User: The target is a DUF2268 domain-containing putative Zn-dependent protease from Vibrio.

Target sequence: ELAAVLAHELPHLFRMRAGENGLTLGEVLIMEGLACHFERQVNGGIIPSLFELIKDRDWRPFYTEMKDKLTSLDYNFDAYFLGSDESRWPKYMGYWVGYNLVAEYLVNFYGSELDLVGAKAEIFYQ

Starting binder sequence: MSRKQKMMLRIYNRILKAIDAYYEKNAEALEESDDDEDREEIESELEELDALRAVIEYEIEEVLSQ

Modelled complex:
């Protein structure tokens, strides 16, 4: 609803002001992954509904496929994030990859997602 | 227009869409309400949504004027 949309979208604006403009594949992964964590926080710990059909999927093979392209400005956003008729990727899988990269970073992080709103995307790469 | 500007506009438009959806729900609730205190509360929310929309629309115009 409105609160969930704001929790997702406002962090994008803060990141862009901090210089994390969401231009490369890696930057988009983390930008959207953090947004989904903020959305989860507003929703009382419930992951975003866009993950409902993919939350049981292993994200790691999909991340492995994109790892060599993380610094690229030239990638197919629709294929990785939205799904397409020609894509073999599940819809929203790029969001799930980004969500899990952030989640794994948070396991040992002394702080919260809010402290990471402006963090460089590369700190989350594995 | 730059890639950054396109991204900012996409973000703002998503927010506007959510504001408009919530506005329409409150406007419908206002039309169905008979209680004066309930109506005043809904009207206050509609005013707040109008103010928020104006801020977002101003930000969009700032991006487009660059």
């Amino acid at each position: 609803e409105l609160a969930a949309v704001l929790a997702h979208e406002l962090p994008h604006l803060f990141r862009m002001r901090a210089g994390e403009n969401g231009l490369t594949l890696g930057e988009v992964l983390i930008m959207e992954g953090l947004a989904c964590h903020f959305e989860r926080q507003v929703n009382g710990g419930i992951i975003p509904s866009l993950f409902e059909l993919i939350k049981d999927r292993d994200w790691r093979p999909f991340y492995t496929e994109m790892k060599d392209k993380l610094t690229s400005l030239d990638y197919n956003f629709d294929a990785y994030f939205l799904g397409s008729d020609e894509s073999r990727w599940p819809k929203y899988m790029g969001y799930w990859v980004g969500y899990n990269l952030v989640a794994e970073y948070l396991v040992n992080f002394y702080g919260s997602e809010l402290d990471l709103v402006g963090a460089k995307a590369e700190i989350f790469y594995q | 227009m730059s890639r950054k500007q396109k991204m900012m506009l996409r973000i703002y438009n998503r927010i506007l869409k959510a504001i408009d959806a919530y506005y329409e729900k409150n406007a419908e609730a206002l039309e169905e309400s008979d209680d004066d205190e309930d109506r005043e509360e809904i009207e206050s929310e509609l005013e707040e949504l109008d103010a928020l929309r104006a801020v977002i629309e101003y930000e969009i115009e700032e991006v487009l004027s660059q």

Advisor: Every structure and binding outcome here is a computed prediction, not a measurement.

User: What is the predicted effect of Leu52→Phe on binding?

Advisor: Improvement. The starting binder has no reliable placement, whereas Phe52, in the binder's second helix, rests against target Leu6. The larger ring probably reaches this hydrophobic surface more easily. This variant becomes the parent sequence.

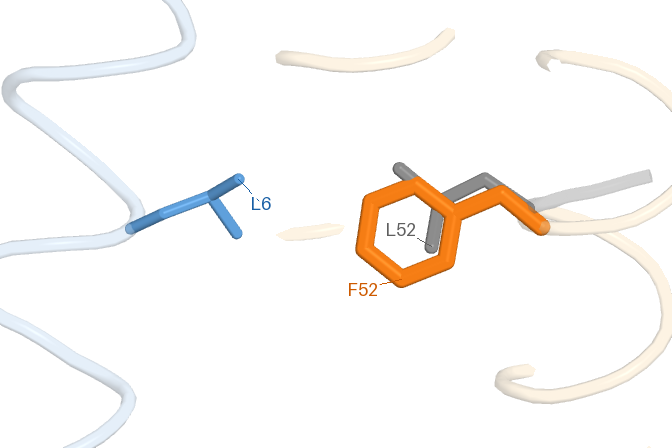
Leu52→Phe beside target Leu6, with the old side chain gray, the new one orange and target residues blue. Only one of the repeated predictions is pictured each time, with dashes for its possible hydrogen bonds; some don't hold up in repeat predictions, and the text doesn't count them.

User: Is predicted binding stronger or weaker with Ile11→Arg?

Advisor: Much weaker. Ile11, in the binder's first helix, lies against target Glu9, His12 and Leu13. With arginine, the binder cannot be placed reliably, suggesting too little room for a long, charged side chain.

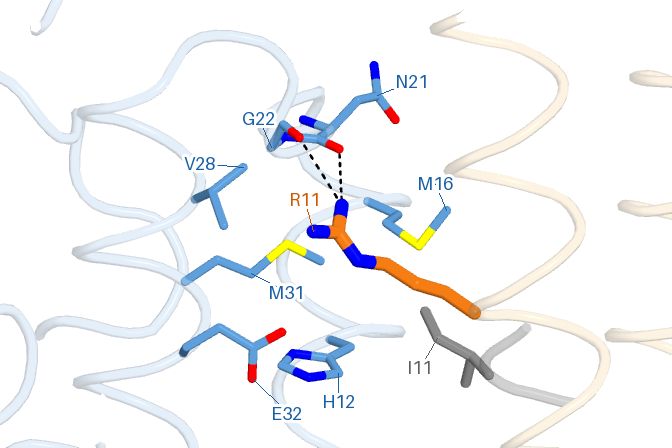
Ile11→Arg with target residues including His12, Met16, Met31 and Glu32.

User: Is Arg14→Gln/Ile19→Val expected to increase affinity?

Advisor: No, a decrease is expected. In the parent sequence, Arg14 forms a salt bridge with target Glu9, while Ile19 only grazes target Leu2. The variant's placement is uncertain. Losing the charge pair may matter, but the substitutions cannot be separated.

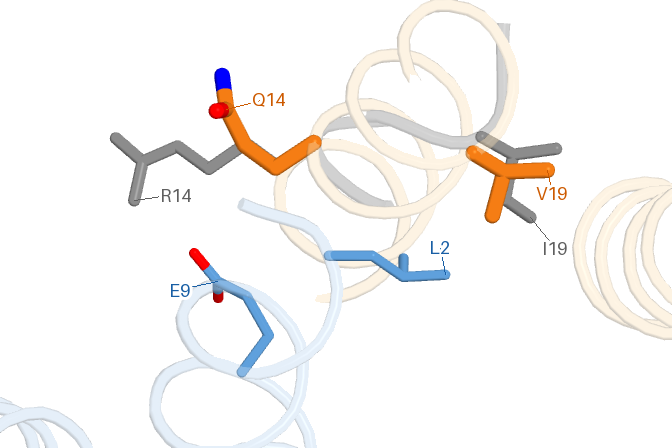
Arg14→Gln/Ile19→Val with target Leu2 and Glu9.

User: Is modelled binding preserved, improved or reduced following Ile11→Ser/Lys25→Arg?

Advisor: Greatly improved. Ser11 still touches target Glu9 and Leu13 and adds a hydrogen bond to Glu9. Binder Arg3 gains a hydrogen bond to target Tyr75, and binder Met8 meets target Leu13. Neither residue at binder position 25 makes steady contact, so the small serine plausibly lets the helix seat better, though it is not tested alone. Both substitutions enter the parent sequence.

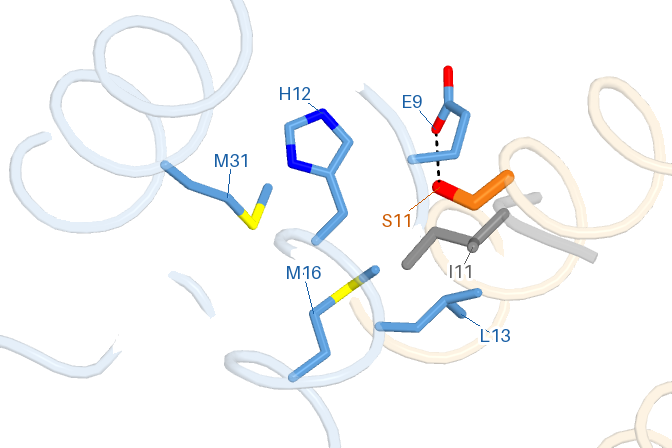
Ile11→Ser with target Glu9, His12, Leu13, Met16 and Met31.

User: Does Arg14→Asn/Ile19→Val give stronger predicted binding than the parent sequence?

Advisor: No, it is about the same. Binder Asn14 replaces the salt bridge to target Glu9 with a hydrogen bond, and binder position 19 still just brushes target Leu2. A neutral donor apparently suffices in this background. The parent sequence stays.

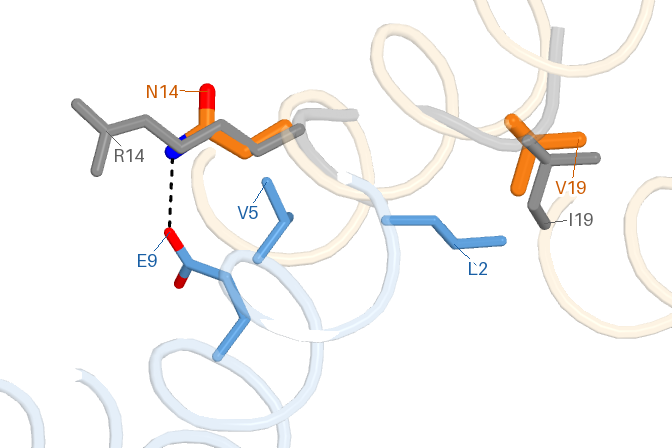
Arg14→Asn/Ile19→Val with target Leu2, Val5 and Glu9.

User: How would you sum up the computed effect of Arg3→Gln/Lys4→Leu?

Advisor: A large decline. Binder Gln3 keeps the hydrogen bond to target Tyr75, but loses arginine's packing against Leu23 and Tyr75 and its bond to the Leu73 backbone. Binder Leu4 touches target Met16, Gly22 and Leu23, yet cannot reproduce lysine's hydrogen bond to the Met16 backbone. Binder Met7 also leaves target Met31.

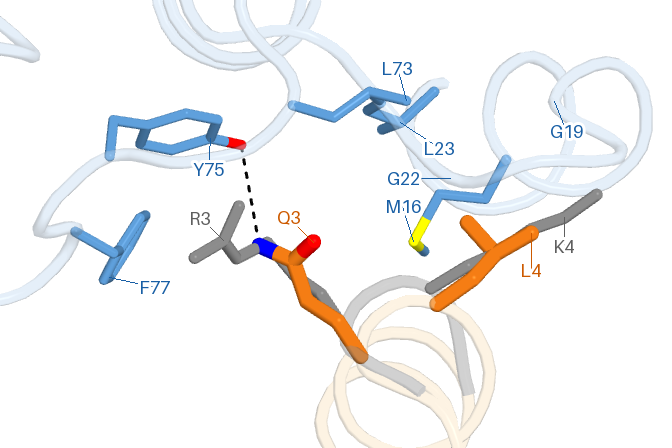
Arg3→Gln/Lys4→Leu with target residues including Met16, Leu23, Leu73 and Tyr75.

User: Stronger or weaker in the predictions: Lys4→Gly/Met7→Ile?

Advisor: Far weaker. Binder Gly4 loses the backbone hydrogen bond to target Met16 and hardly reaches that residue. Binder Ile7 retains target Leu23 and Met31 but loses Met16, so both shorter residues seem to leave it uncovered. Binder Arg3 also loses target Leu23, and a new salt bridge from binder Arg10 to target Glu32 does not compensate.

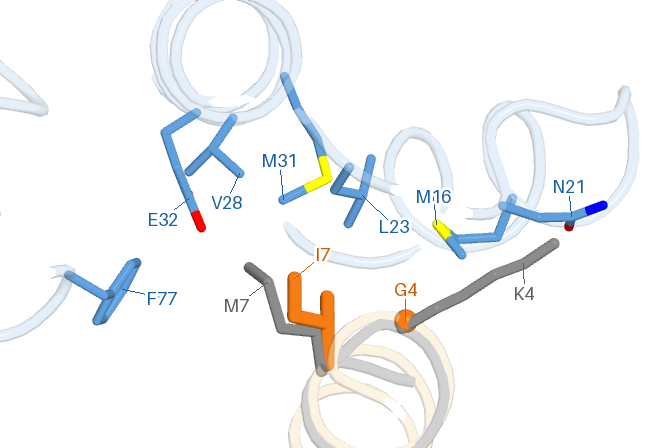
Lys4→Gly/Met7→Ile with target residues including Met16, Asn21, Leu23 and Met31.

User: Should we expect higher affinity from Arg14→Glu/Glu59→Gln?

Advisor: No, lower affinity is expected. Binder Glu14 puts a negative charge against target Glu9, probably turning attraction into repulsion. In the binder's second helix, Gln59 trades a salt bridge with target Arg17 for a hydrogen bond. Either could contribute.

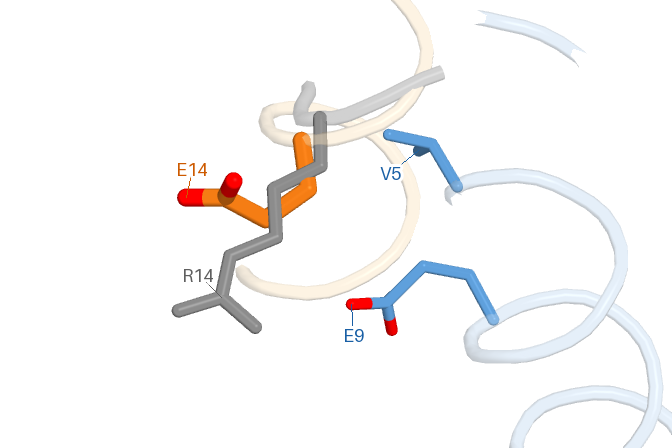
Arg14→Glu with target Val5 and Glu9.

User: Does Ser44→Gln preserve, improve or reduce predicted binding?

Advisor: It preserves it. Neither side chain at this position in the binder's second helix consistently reaches the target. The substitution is not carried forward.

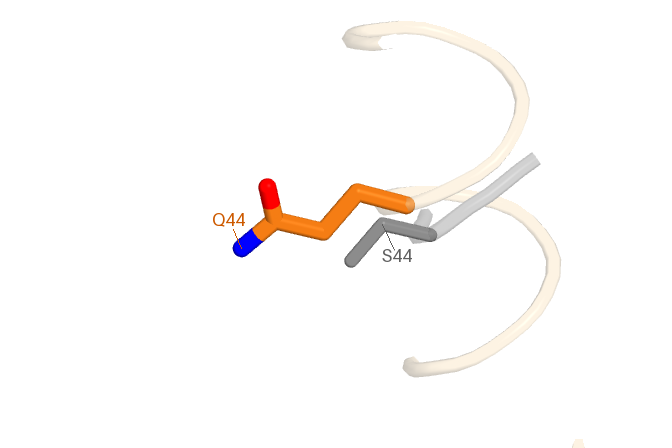
Ser44→Gln, with no target residue near enough to draw.

User: Is Arg3→Phe/Glu59→Leu modelled to bind more tightly than the parent sequence?

Advisor: No, about equally. Binder Phe3 gives up arginine's hydrogen bonds and lies against target Leu23 and Phe77. Binder Met7 shifts from target Met31 to Phe77, and binder Arg10 pairs with target Glu32. Meanwhile, binder Leu59 loses the salt bridge to target Arg17. Gains and losses may cancel, and the parent sequence stays.

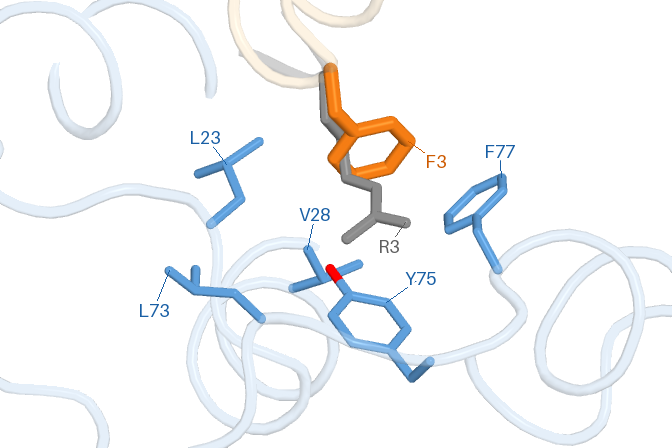
Arg3→Phe with target residues including Leu23, Tyr75 and Phe77.

User: Briefly, what is the predicted consequence of Ile15→Trp/Ala18→Trp?

Advisor: A steep decline. Binder Ile15 fits against target Leu6 and Glu9, and binder Ala18 against target Leu2 and Val5. With both tryptophans, no dependable binding arrangement emerges. The rings are probably too bulky for these closely apposed helices.

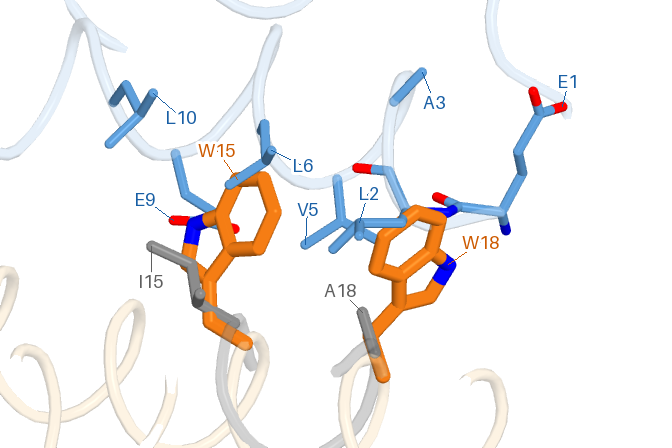
Ile15→Trp/Ala18→Trp overlaid on the parent's pose, with target residues including Leu2, Val5, Leu6 and Glu9.

User: Which describes computed binding with Arg3→Ala/Lys4→Leu, stronger or weaker?

Advisor: Weaker, by a wide margin. Binder Ala3 makes no lasting contact where arginine reaches the target's loops. Binder Leu4 touches target Met16 and Leu23 but again lacks the backbone hydrogen bond. Binder Arg10 pairs with target Glu32 here too, without rescuing the variant.

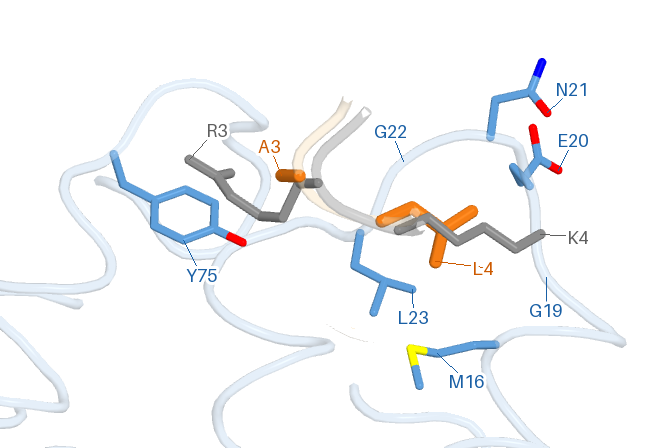
Arg3→Ala/Lys4→Leu with target residues including Met16, Leu23 and Tyr75.

User: Is an affinity increase expected from Arg14→Gly/Ile19→Ala?

Advisor: No, a decrease is expected. Binder Gly14 abandons target Glu9 and only skims Val5, while binder Ala19 remains marginal at target Leu2. Binder Phe52 also loses target Leu6. Glycine may additionally loosen the helix.

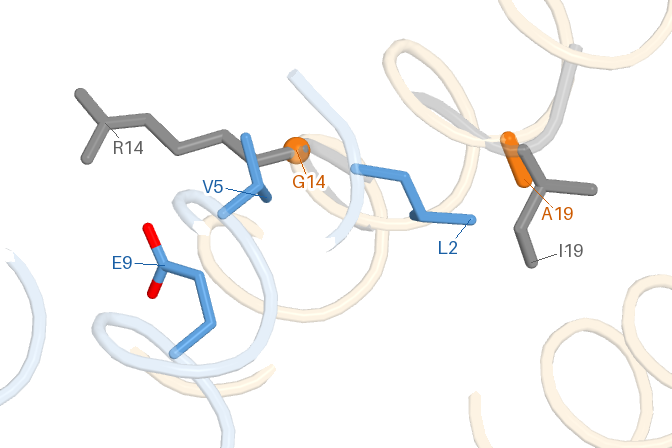
Arg14→Gly/Ile19→Ala with target Leu2, Val5 and Glu9.

User: After Ser11→Val/Tyr12→Met, is predicted binding preserved, improved or reduced?

Advisor: Sharply reduced. Binder Ser11 hydrogen-bonds to target Glu9, while binder Tyr12 covers target Leu13 and hydrogen-bonds to Arg17. The variant removes both hydroxyls, and its position on the target becomes uncertain. Either loss could be responsible.

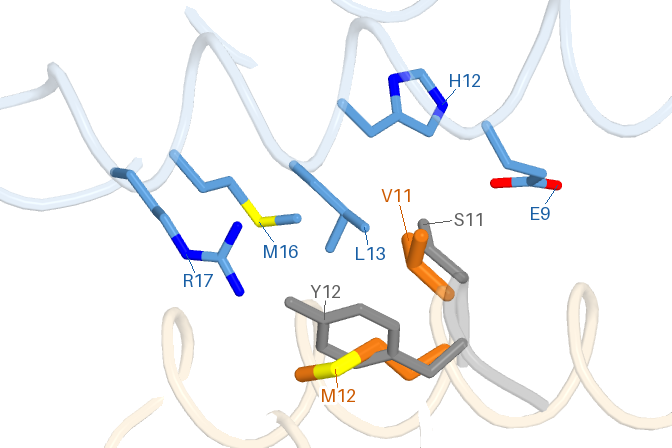
Ser11→Val/Tyr12→Met with target Glu9, His12, Leu13, Met16 and Arg17.

User: Does Arg3→Tyr strengthen modelled binding relative to the parent sequence?

Advisor: No, it weakens it. Binder Tyr3 keeps target Leu23, but loses the hydrogen bonds to Leu73 and Tyr75 without gaining phenylalanine's contact with Phe77. Binder Met7 also loses target Met31. The hydroxyl may keep the ring from settling into the hydrophobic patch.

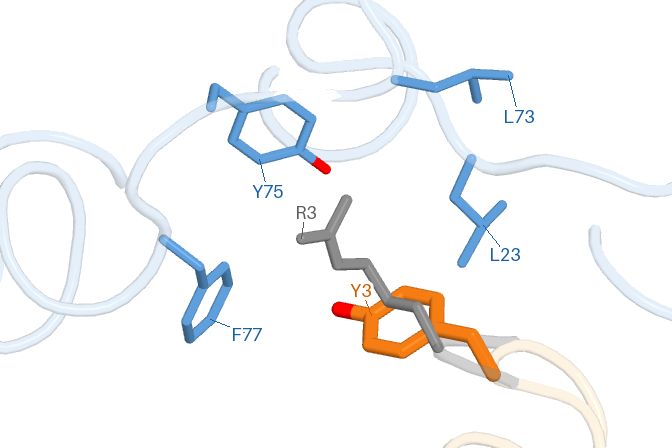
Arg3→Tyr with target Leu23, Leu73, Tyr75 and Phe77.

User: What is predicted for binding with Arg3→Phe/Tyr22→Gln?

Advisor: Improvement. Binder Phe3 again exchanges hydrogen bonds for packing against target Leu23 and Phe77, with binder Met7 moving to Phe77 and binder Arg10 pairing with target Glu32. Binder Gln22 touches target Leu2, as tyrosine does. Compared with the earlier Phe3 variant, this one retains binder Glu59 and adds Gln22, and either could explain the difference. It becomes the parent sequence.

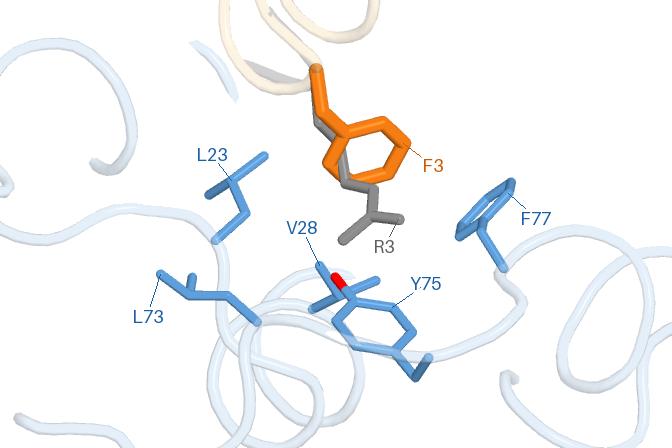
Arg3→Phe with target residues including Leu23, Val28 and Phe77.

User: Is Phe3→Glu/Ile15→Leu predicted to make binding stronger or weaker?

Advisor: Much weaker. Binder Glu3 has no stable contact, probably because a carboxylate is ill-suited to target Leu23 and Phe77. Binder Arg10 also loses its hydrogen bond to target Tyr95. Binder Leu15 keeps target Leu6 and Glu9 and adds Val5, making it the less likely cause.

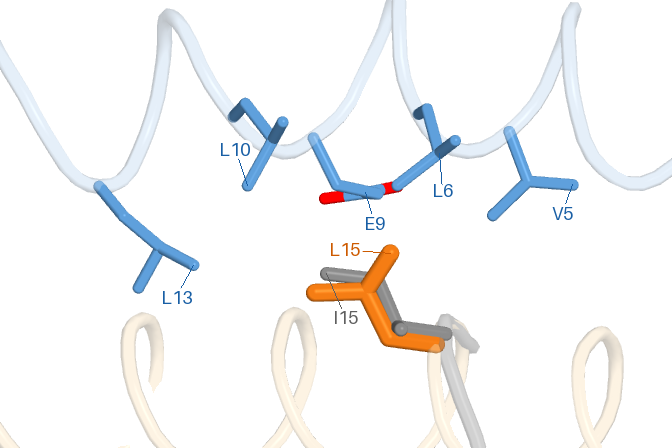
Ile15→Leu with target residues including Val5, Leu6 and Glu9.

User: Is Phe52→Leu/Glu59→Pro expected to raise affinity?

Advisor: No, little change is expected. Binder Leu52 only brushes target Leu2 and Leu6, and binder Pro59 loses the salt bridge to target Arg17. New contacts from binder Met8 to target Arg17 and binder Ile15 to target Leu10 may compensate. The parent sequence stays.

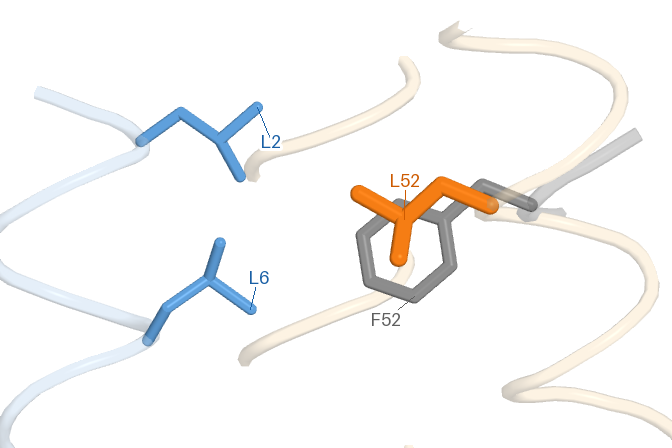
Phe52→Leu with target Leu2 and Leu6.

User: Which design is best overall, and what does this target want?

Advisor: The best carries Arg3→Phe/Ile11→Ser/Tyr22→Gln/Lys25→Arg/Leu52→Phe. It has a confidently modelled interface and far better predicted binding than the start.

Final sequence: MSFKQKMMLRSYNRILKAIDAQYERNAEALEESDDDEDREEIESELEELDAFRAVIEYEIEEVLSQ

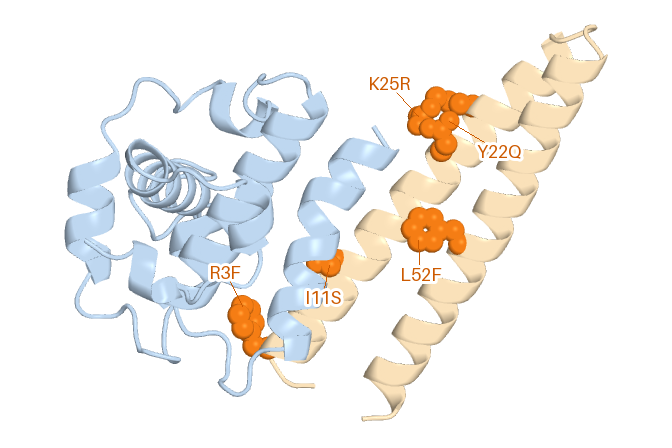
The final complex, with the target pale blue, the binder pale orange and side chains differing from the start as orange spheres.

The predictions favor an interface carried by the binder's first helix. At one end, they favor Phe3 and Met7 against target Leu23 and Phe77, with Lys4 hydrogen-bonding to the backbone of target Met16 and Gly19. In the middle, they favor small, polar Ser11 and a donor at position 14, arginine or asparagine, facing target Glu9. Binder Met8 and Tyr12 cover target Leu13, and Tyr12 also bonds to target Arg17. Binder Arg10 engages target Glu32 and Tyr95, although its salt bridge also appears in poorer variants. Farther along, modest hydrophobic side chains at binder positions 15 and 18 suit target Leu2, Val5 and Leu6.

The second helix looks secondary: binder Phe52 helps initially, but it and Glu59 can later be replaced together with little predicted cost.

The predictions disfavor tyrosine at binder position 3 and arginine at 11. Judging from paired substitutions, they also argue against small or acidic residues at 3, replacing Lys4, removing the hydroxyls at 11 and 12, glutamate or glycine at 14, and tryptophans at 15 and 18.